The starting design was a helical minibinder of 67 residues, modelled with its first helix lying against a bacterial DUF3795 domain-containing protein.

Target sequence: MDTKSTITPKLIAPCGMNCGLCFHHLKDKDKCPGCLSGRMVNKRCLNCAIKLCKERKGDYCFDCDKFPCDRINHIDTRYKKRYGMSMLENLEIIKNKGMDYFLKQQKQKYVTSEGTYCVHDKKRY

Starting binder: NIKDMTPKELLEDIIFVVDTNLDMSAKEIAKDFADNERDYKIILEIVKALKKFDDEKADRLVKLLYQ

In silico complex, binder last:
Amino acid sequence: MDTKSTITPKLIAPCGMNCGLCFHHLKDKDKCPGCLSGRMVNKRCLNCAIKLCKERKGDYCFDCDKFPCDRINHIDTRYKKRYGMSMLENLEIIKNKGMDYFLKQQKQKYVTSEGTYCVHDKKRY
Amino acid sequence: NIKDMTPKELLEDIIFVVDTNLDMSAKEIAKDFADNERDYKIILEIVKALKKFDDEKADRLVKLLYQ
């Protein structure tokens, strides 16, 4: 049925957002392909200061000498409290244990036969 | 645009812009989302609330756009 994982490396944003759990990826139309996919990104993401940041020396914000910066701390505070997803925790796991480990953990926690959990509305798609 | 979205979908978009563009003023963000003066005034107050992490006020205000 599904020949690919619903949460792939391209769905993990430089800021640590797991876009596989994002409403804009999970919705029926105009699905966001993730910041690192190289494909269509919605208008809001095209101007994201974190995505466009030139100080990052790799694909993720932990590859920056200033990490964690004000931008990351701000979105981490919002998402942790409002949606139960910490950007900083995600990035720490990826840095210390690798992307494959992180994706396995995320799939086990958030993907069931009933679909993928969406952090924004707490529904499964 | 706004009519094609639920209140929750719209608020999530506004939150994303606020949180990823710390240098944008509330007026700039509200102009980007609003199609008319009434919507602009409401969205401006939503953005101001979000910049202060007053998410409960933002949740109440977004519903006014759909009345």
């Amino acid at each position: 049925m599904d020949t690919k994982s619903t949460i792939t490396p391209k769905l993990i944003a430089p800021c640590g957002m797991n876009c596989g759990l994002c409403f804009h990826h999970l919705k029926d139309k105009d699905k966001c392909p993730g910041c690192l996919s190289g494909r269509m990104v919605n208008k809001r993401c095209l101007n994201c200061a974190i995505k466009l940041c030139k100080e990052r020396k790799g694909d993720y914000c932990f590859d920056c000498d200033k990490f964690p910066c004000d931008r990351i701390n701000h979105i981490d505070t919002r998402y942790k409290k409002r949606y139960g997803m910490s950007m900083l925790e995600n990035l720490e796991i990826i840095k210390n244990k690798g992307m494959d480990y992180f994706l396995k953990q995320q799939k086990q926690k958030y993907v069931t036969s009933e679909g993928t959990y969406c952090v924004h509305d707490k529904k499964r798609y | 645009n706004i009519k094609d979205m639920t209140p929750k979908e719209l608020l999530e978009d506004i939150i994303f812009v606020v949180d990823t563009n710390l240098d944008m003023s509330a007026k700039e963000i509200a102009k980007d989302f609003a199609d008319n003066e009434r919507d602009y005034k409401i969205i401006l107050e939503i953005v101001k609330a979000l910049k202060k992490f007053d998410d409960e006020k933002a949740d109440r205000l977004v519903k006014l756009l759909y009345q």

Along that helix, binder E12, I15 and D19 met a target stretch bearing H74, R78, R82 and Y83, while binder F16 and T20 reached target R44, C45, C48 and A49. Acids on other helices added salt bridges: D32 to target R44, D55 to target R78 and R82, and D59 to target R82. All structures and outcomes here are computed predictions rather than measurements, and real binding may differ.

The first mutant, D to E at position 23, ranked better than the start and was kept. In this binder loop, aspartate had only grazed target R71, whereas glutamate, one carbon longer, formed a salt bridge with it. Either the added reach or simply the removal of aspartate could have helped.

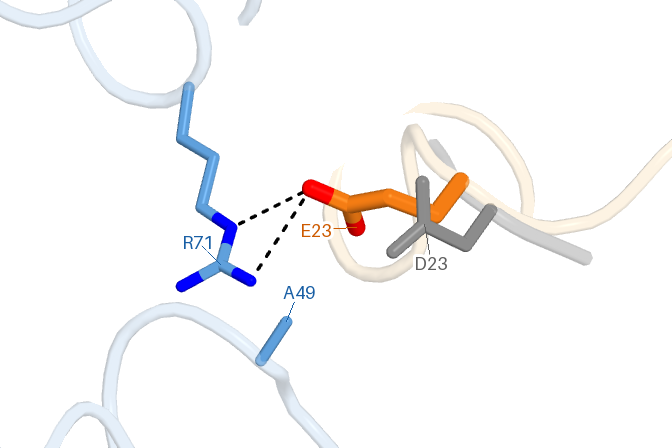
D to E at position 23 near target A49 and R71, with the old side chain gray, the new one orange and target residues blue. Throughout, dashed lines are the polar contacts of just the one model drawn; the text follows the consensus of the predictions, so the two can differ.

With D to T at position 32, the modelled interaction got weaker, so aspartate stayed. From the second helix it had formed a salt bridge with target R44, while neutral threonine found no lasting partner. Losing that charge pair probably mattered, although binder L22 also lost contact with target D70.

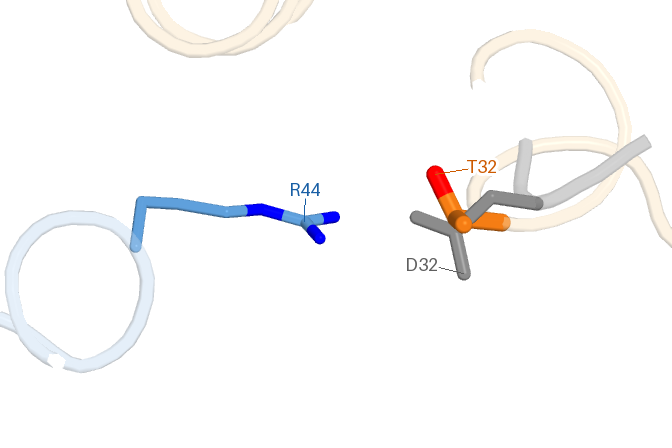
D to T at position 32, beside target R44.

Changing F to H at position 16 gave a better predicted binder and was carried forward. Phenylalanine in the first helix had rested against target R44 and C45. Histidine kept the R44 contact and added a hydrogen bond to its backbone. A smaller side chain may suit this spot, so the new bond was not necessarily the cause.

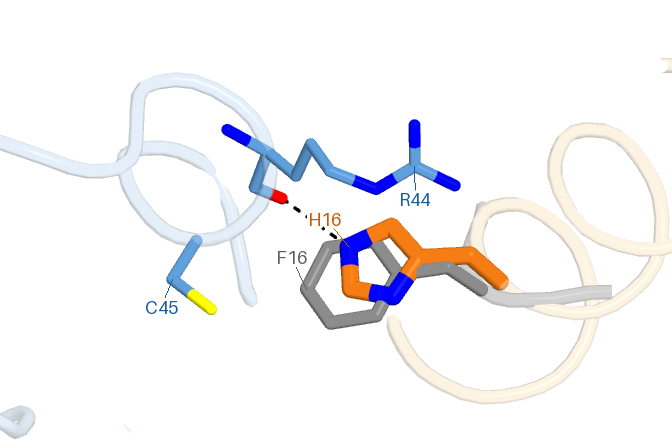
F to H at position 16, with target R44 and C45.

The next mutant combined K to F at position 8 with L to I at position 22, and scored above the best design so far. Both mutations were kept. In the first helix, lysine had brushed target H120, whereas phenylalanine lay against target F23, H120 and D121. Isoleucine retained the loop's contacts with target D70, R71 and H74, and binder D13 gained packing against target R44. The aromatic ring's broader contact is a plausible explanation, but neither mutation was tested alone.

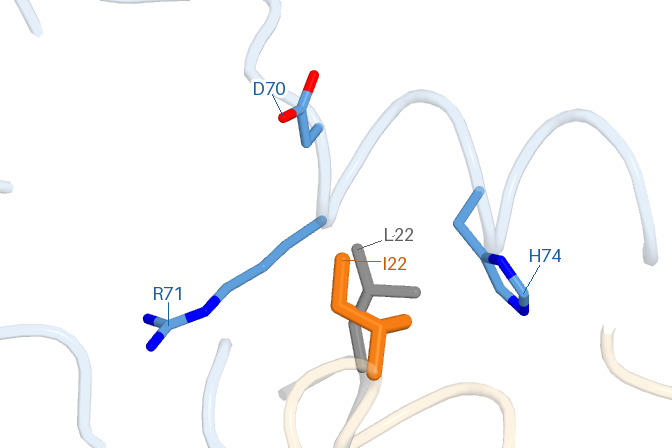
L to I at position 22, among target D70, R71 and H74.

E to A at position 23 left the ranking about unchanged, and glutamate remained. Alanine gave up the salt bridge to target R71 at no evident cost, suggesting that the earlier gain owed more to removing aspartate than to pairing charges.

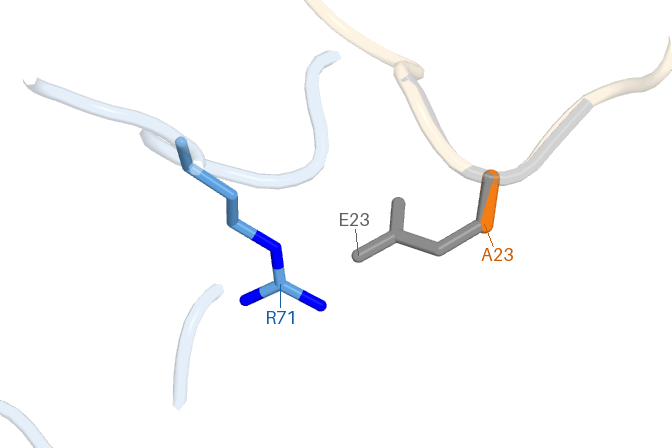
E to A at position 23, beside target R71.

Together, D to E at position 13 and D to P at position 19 made a far poorer predicted binder and were discarded. Position 13 lost its salt bridge to target R44. Proline still touched target H74 and I75, but lacked aspartate's hydrogen bond to H74 and salt bridge to target R78. Binder E12, H16 and I22 lost contacts too. Proline has no backbone amide hydrogen and may have distorted the first helix, which carried both mutations, though their effects cannot be separated.

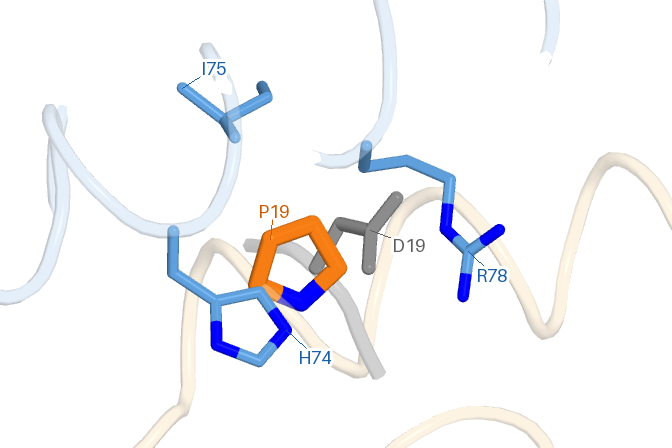
D to P at position 19, with target H74, I75 and R78.

The mutant with V to H at position 18 ranked about level with the best design so far and was set aside. Valine in the first helix had skimmed target H74 and R78. Histidine packed against H74 and hydrogen-bonded to it, showing that an added contact need not improve a prediction.

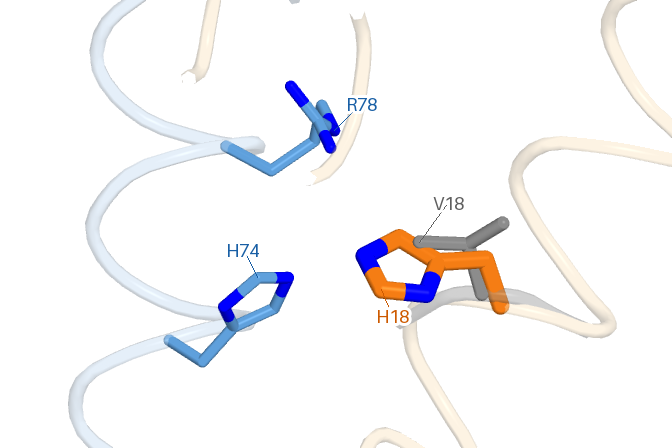
V to H at position 18, near target H74 and R78.

L to F at position 50 made little difference to the modelled interaction, and leucine stayed. Both residues packed against target R78 from the third helix and hydrogen-bonded to it through their backbone, so the larger ring apparently offered nothing new.

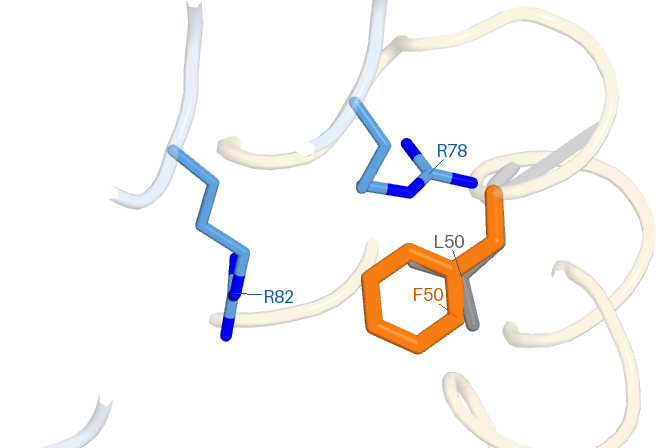
L to F at position 50, near target R78 and R82.

After T to V at position 20, the ranking held steady, and threonine was retained. Similarly shaped valine preserved the first helix's packing against target C48 and its backbone-to-backbone hydrogen bond with target A49. Threonine's hydroxyl therefore seemed dispensable.

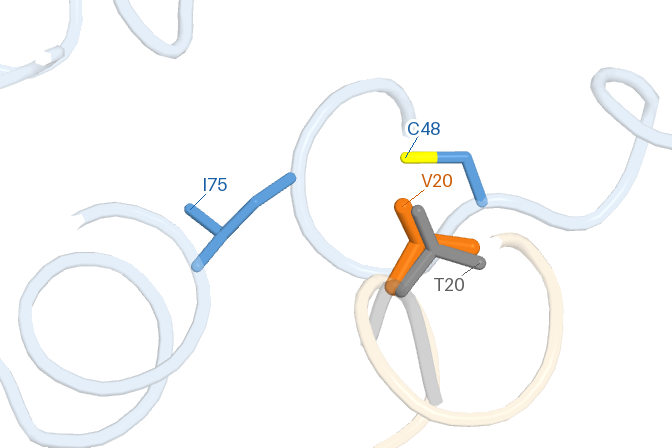
T to V at position 20, with target C48 and I75.

Pairing N to Q at position 21 with L to R at position 44 produced a comparable predicted binder, and neither was adopted. In the loop, glutamine settled against target N47, where asparagine had made only glancing contact. Binder position 44, in the third helix, had no consistent target partner with either side chain.

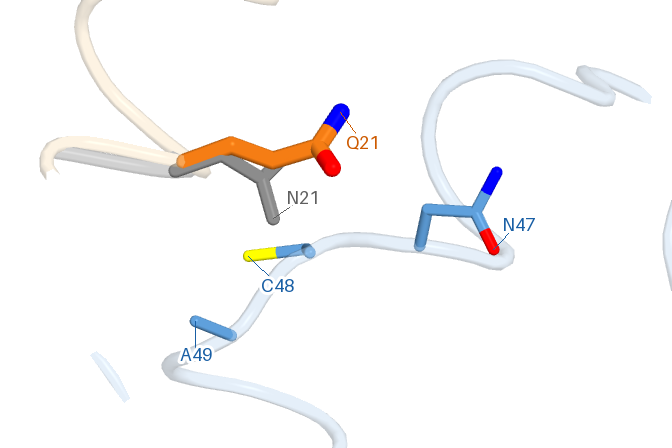
N to Q at position 21, near target N47, C48 and A49.

K to E at position 27 scored on a par with the best design so far and was dropped. Neither residue engaged the target from this site in the second helix, which may explain why reversing the charge did so little.

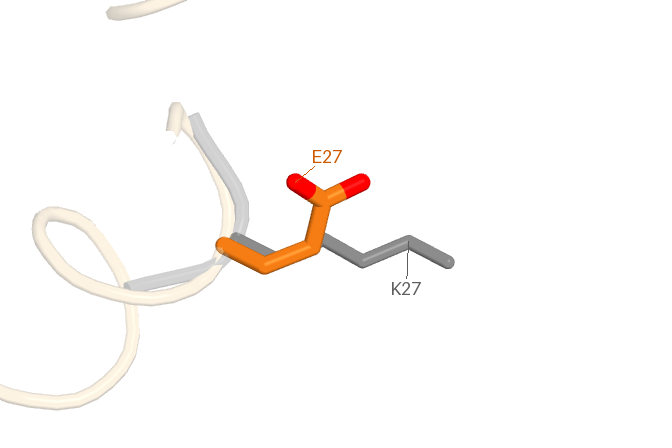
K to E at position 27, with no target residue close enough to draw.

The mutation D to A at position 59 ranked about the same and was not kept. It removed a salt bridge between the fourth helix and target R82, and binder F8 lost contact with target H120. Binder E12 and D55 also paired with R82, perhaps making another acid redundant.

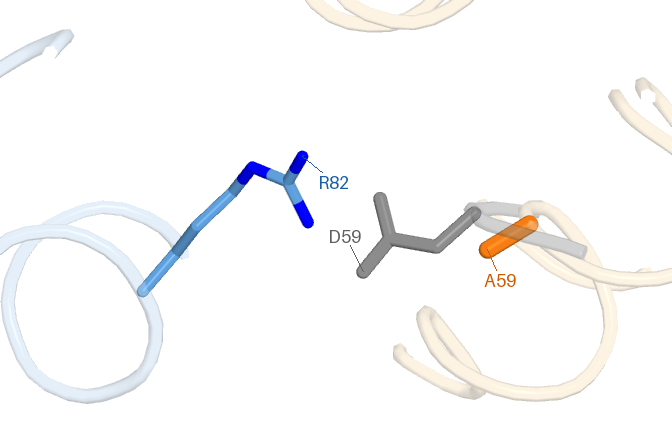
D to A at position 59, beside target R82.

With L to V at position 10 and K to L at position 63, the modelled interaction was much as before, and both were left behind. These sites, in the first and fourth helices, made no sustained target contact before or after.

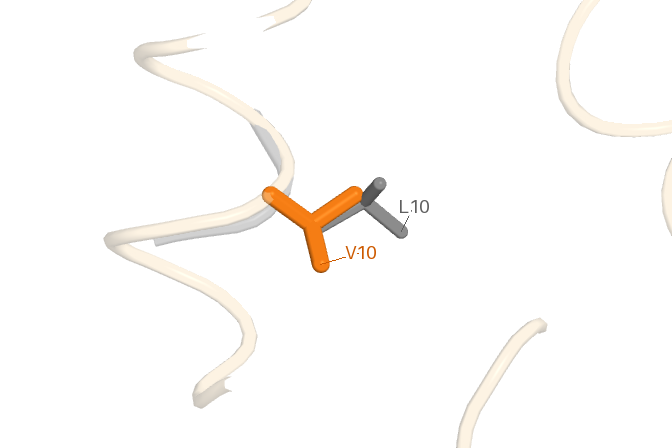
L to V at position 10, with no target residue near enough to show.

D to E at position 55 yielded a similar predicted binder, so aspartate remained. Glutamate preserved the fourth helix's salt bridges to target R78 and R82 and added packing against target K81 and R82. Either acid's length seemed adequate here.

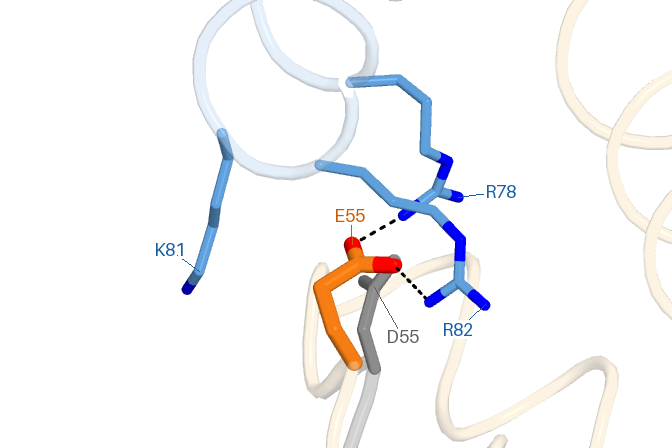
D to E at position 55, with target R78, K81 and R82.

Tried alone, N to Q at position 21 ranked alongside the best design so far and was not retained. The longer amide again leaned on target N47 without benefit, making it unlikely that its earlier companion mutation had masked a gain.

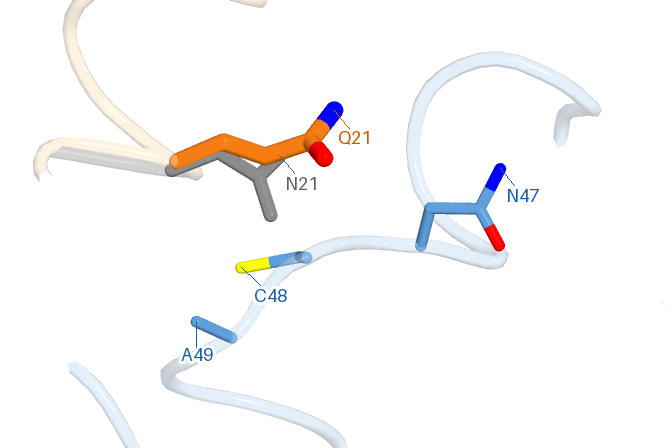
N to Q at position 21, beside target N47, C48 and A49.

H to L at position 16 scored about even, and histidine stayed. Leucine lost the hydrogen bond to the backbone of target R44 but packed against target R44 and C45, as phenylalanine had, while binder F33 gained contact with R44. The hydrogen bond thus looked optional. Histidine and leucine are both smaller than phenylalanine, which might matter, but the contacts alone do not explain the preference.

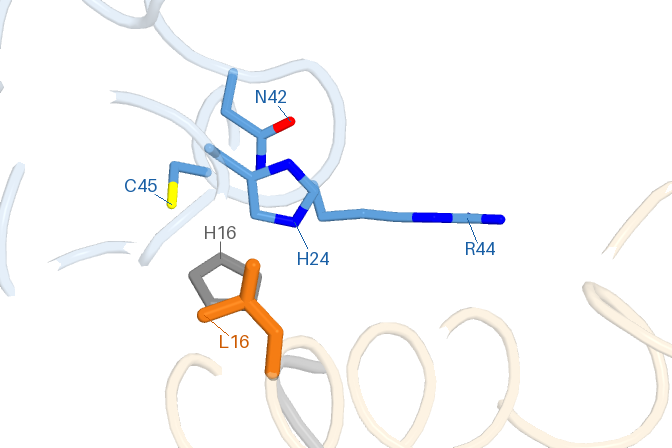
H to L at position 16, among target H24, N42, R44 and C45.

The best design overall ranked far better than the start and had a confidently predicted interface. It carried K to F at position 8, F to H at position 16, L to I at position 22 and D to E at position 23.

Final binder: NIKDMTPFELLEDIIHVVDTNIEMSAKEIAKDFADNERDYKIILEIVKALKKFDDEKADRLVKLLYQ

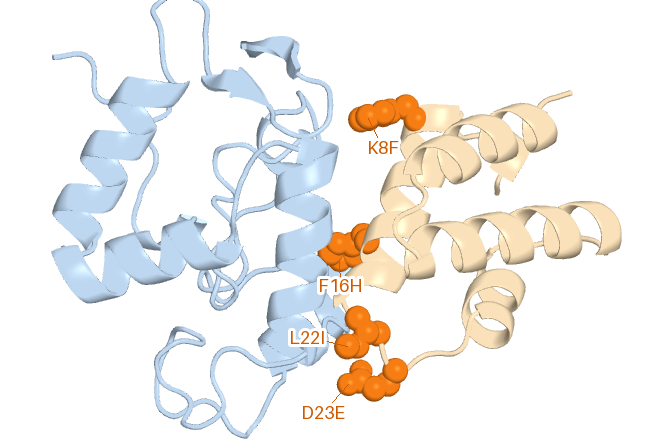
The final complex, with the target pale blue, the binder pale orange and side chains that differ from the start as orange spheres.

Against this target, the predictions favored a binder that met arginines with acids and supplied packing beside them. Binder E12, D13, D19 and D55 paired with target R44, R78 and R82, while binder I15, L50 and F53 lay against R78. Aromatic F8 and branched I22 were favored as a pair. Position 16 accepted histidine or leucine, position 20 threonine or valine, position 23 glutamate or alanine, and position 55 either acid. The salt bridges from binder E23 and D59 were individually dispensable, and extra contacts at positions 18 and 21 brought no gain.

The predictions argued against returning to F16 or D23 in the binder, and against threonine at position 32, although the D32 salt bridge was not among the final contacts. Most strongly, they disfavored combining glutamate at 13 with proline at 19, suggesting a preference for an intact first helix with its acids within reach of the target's arginines.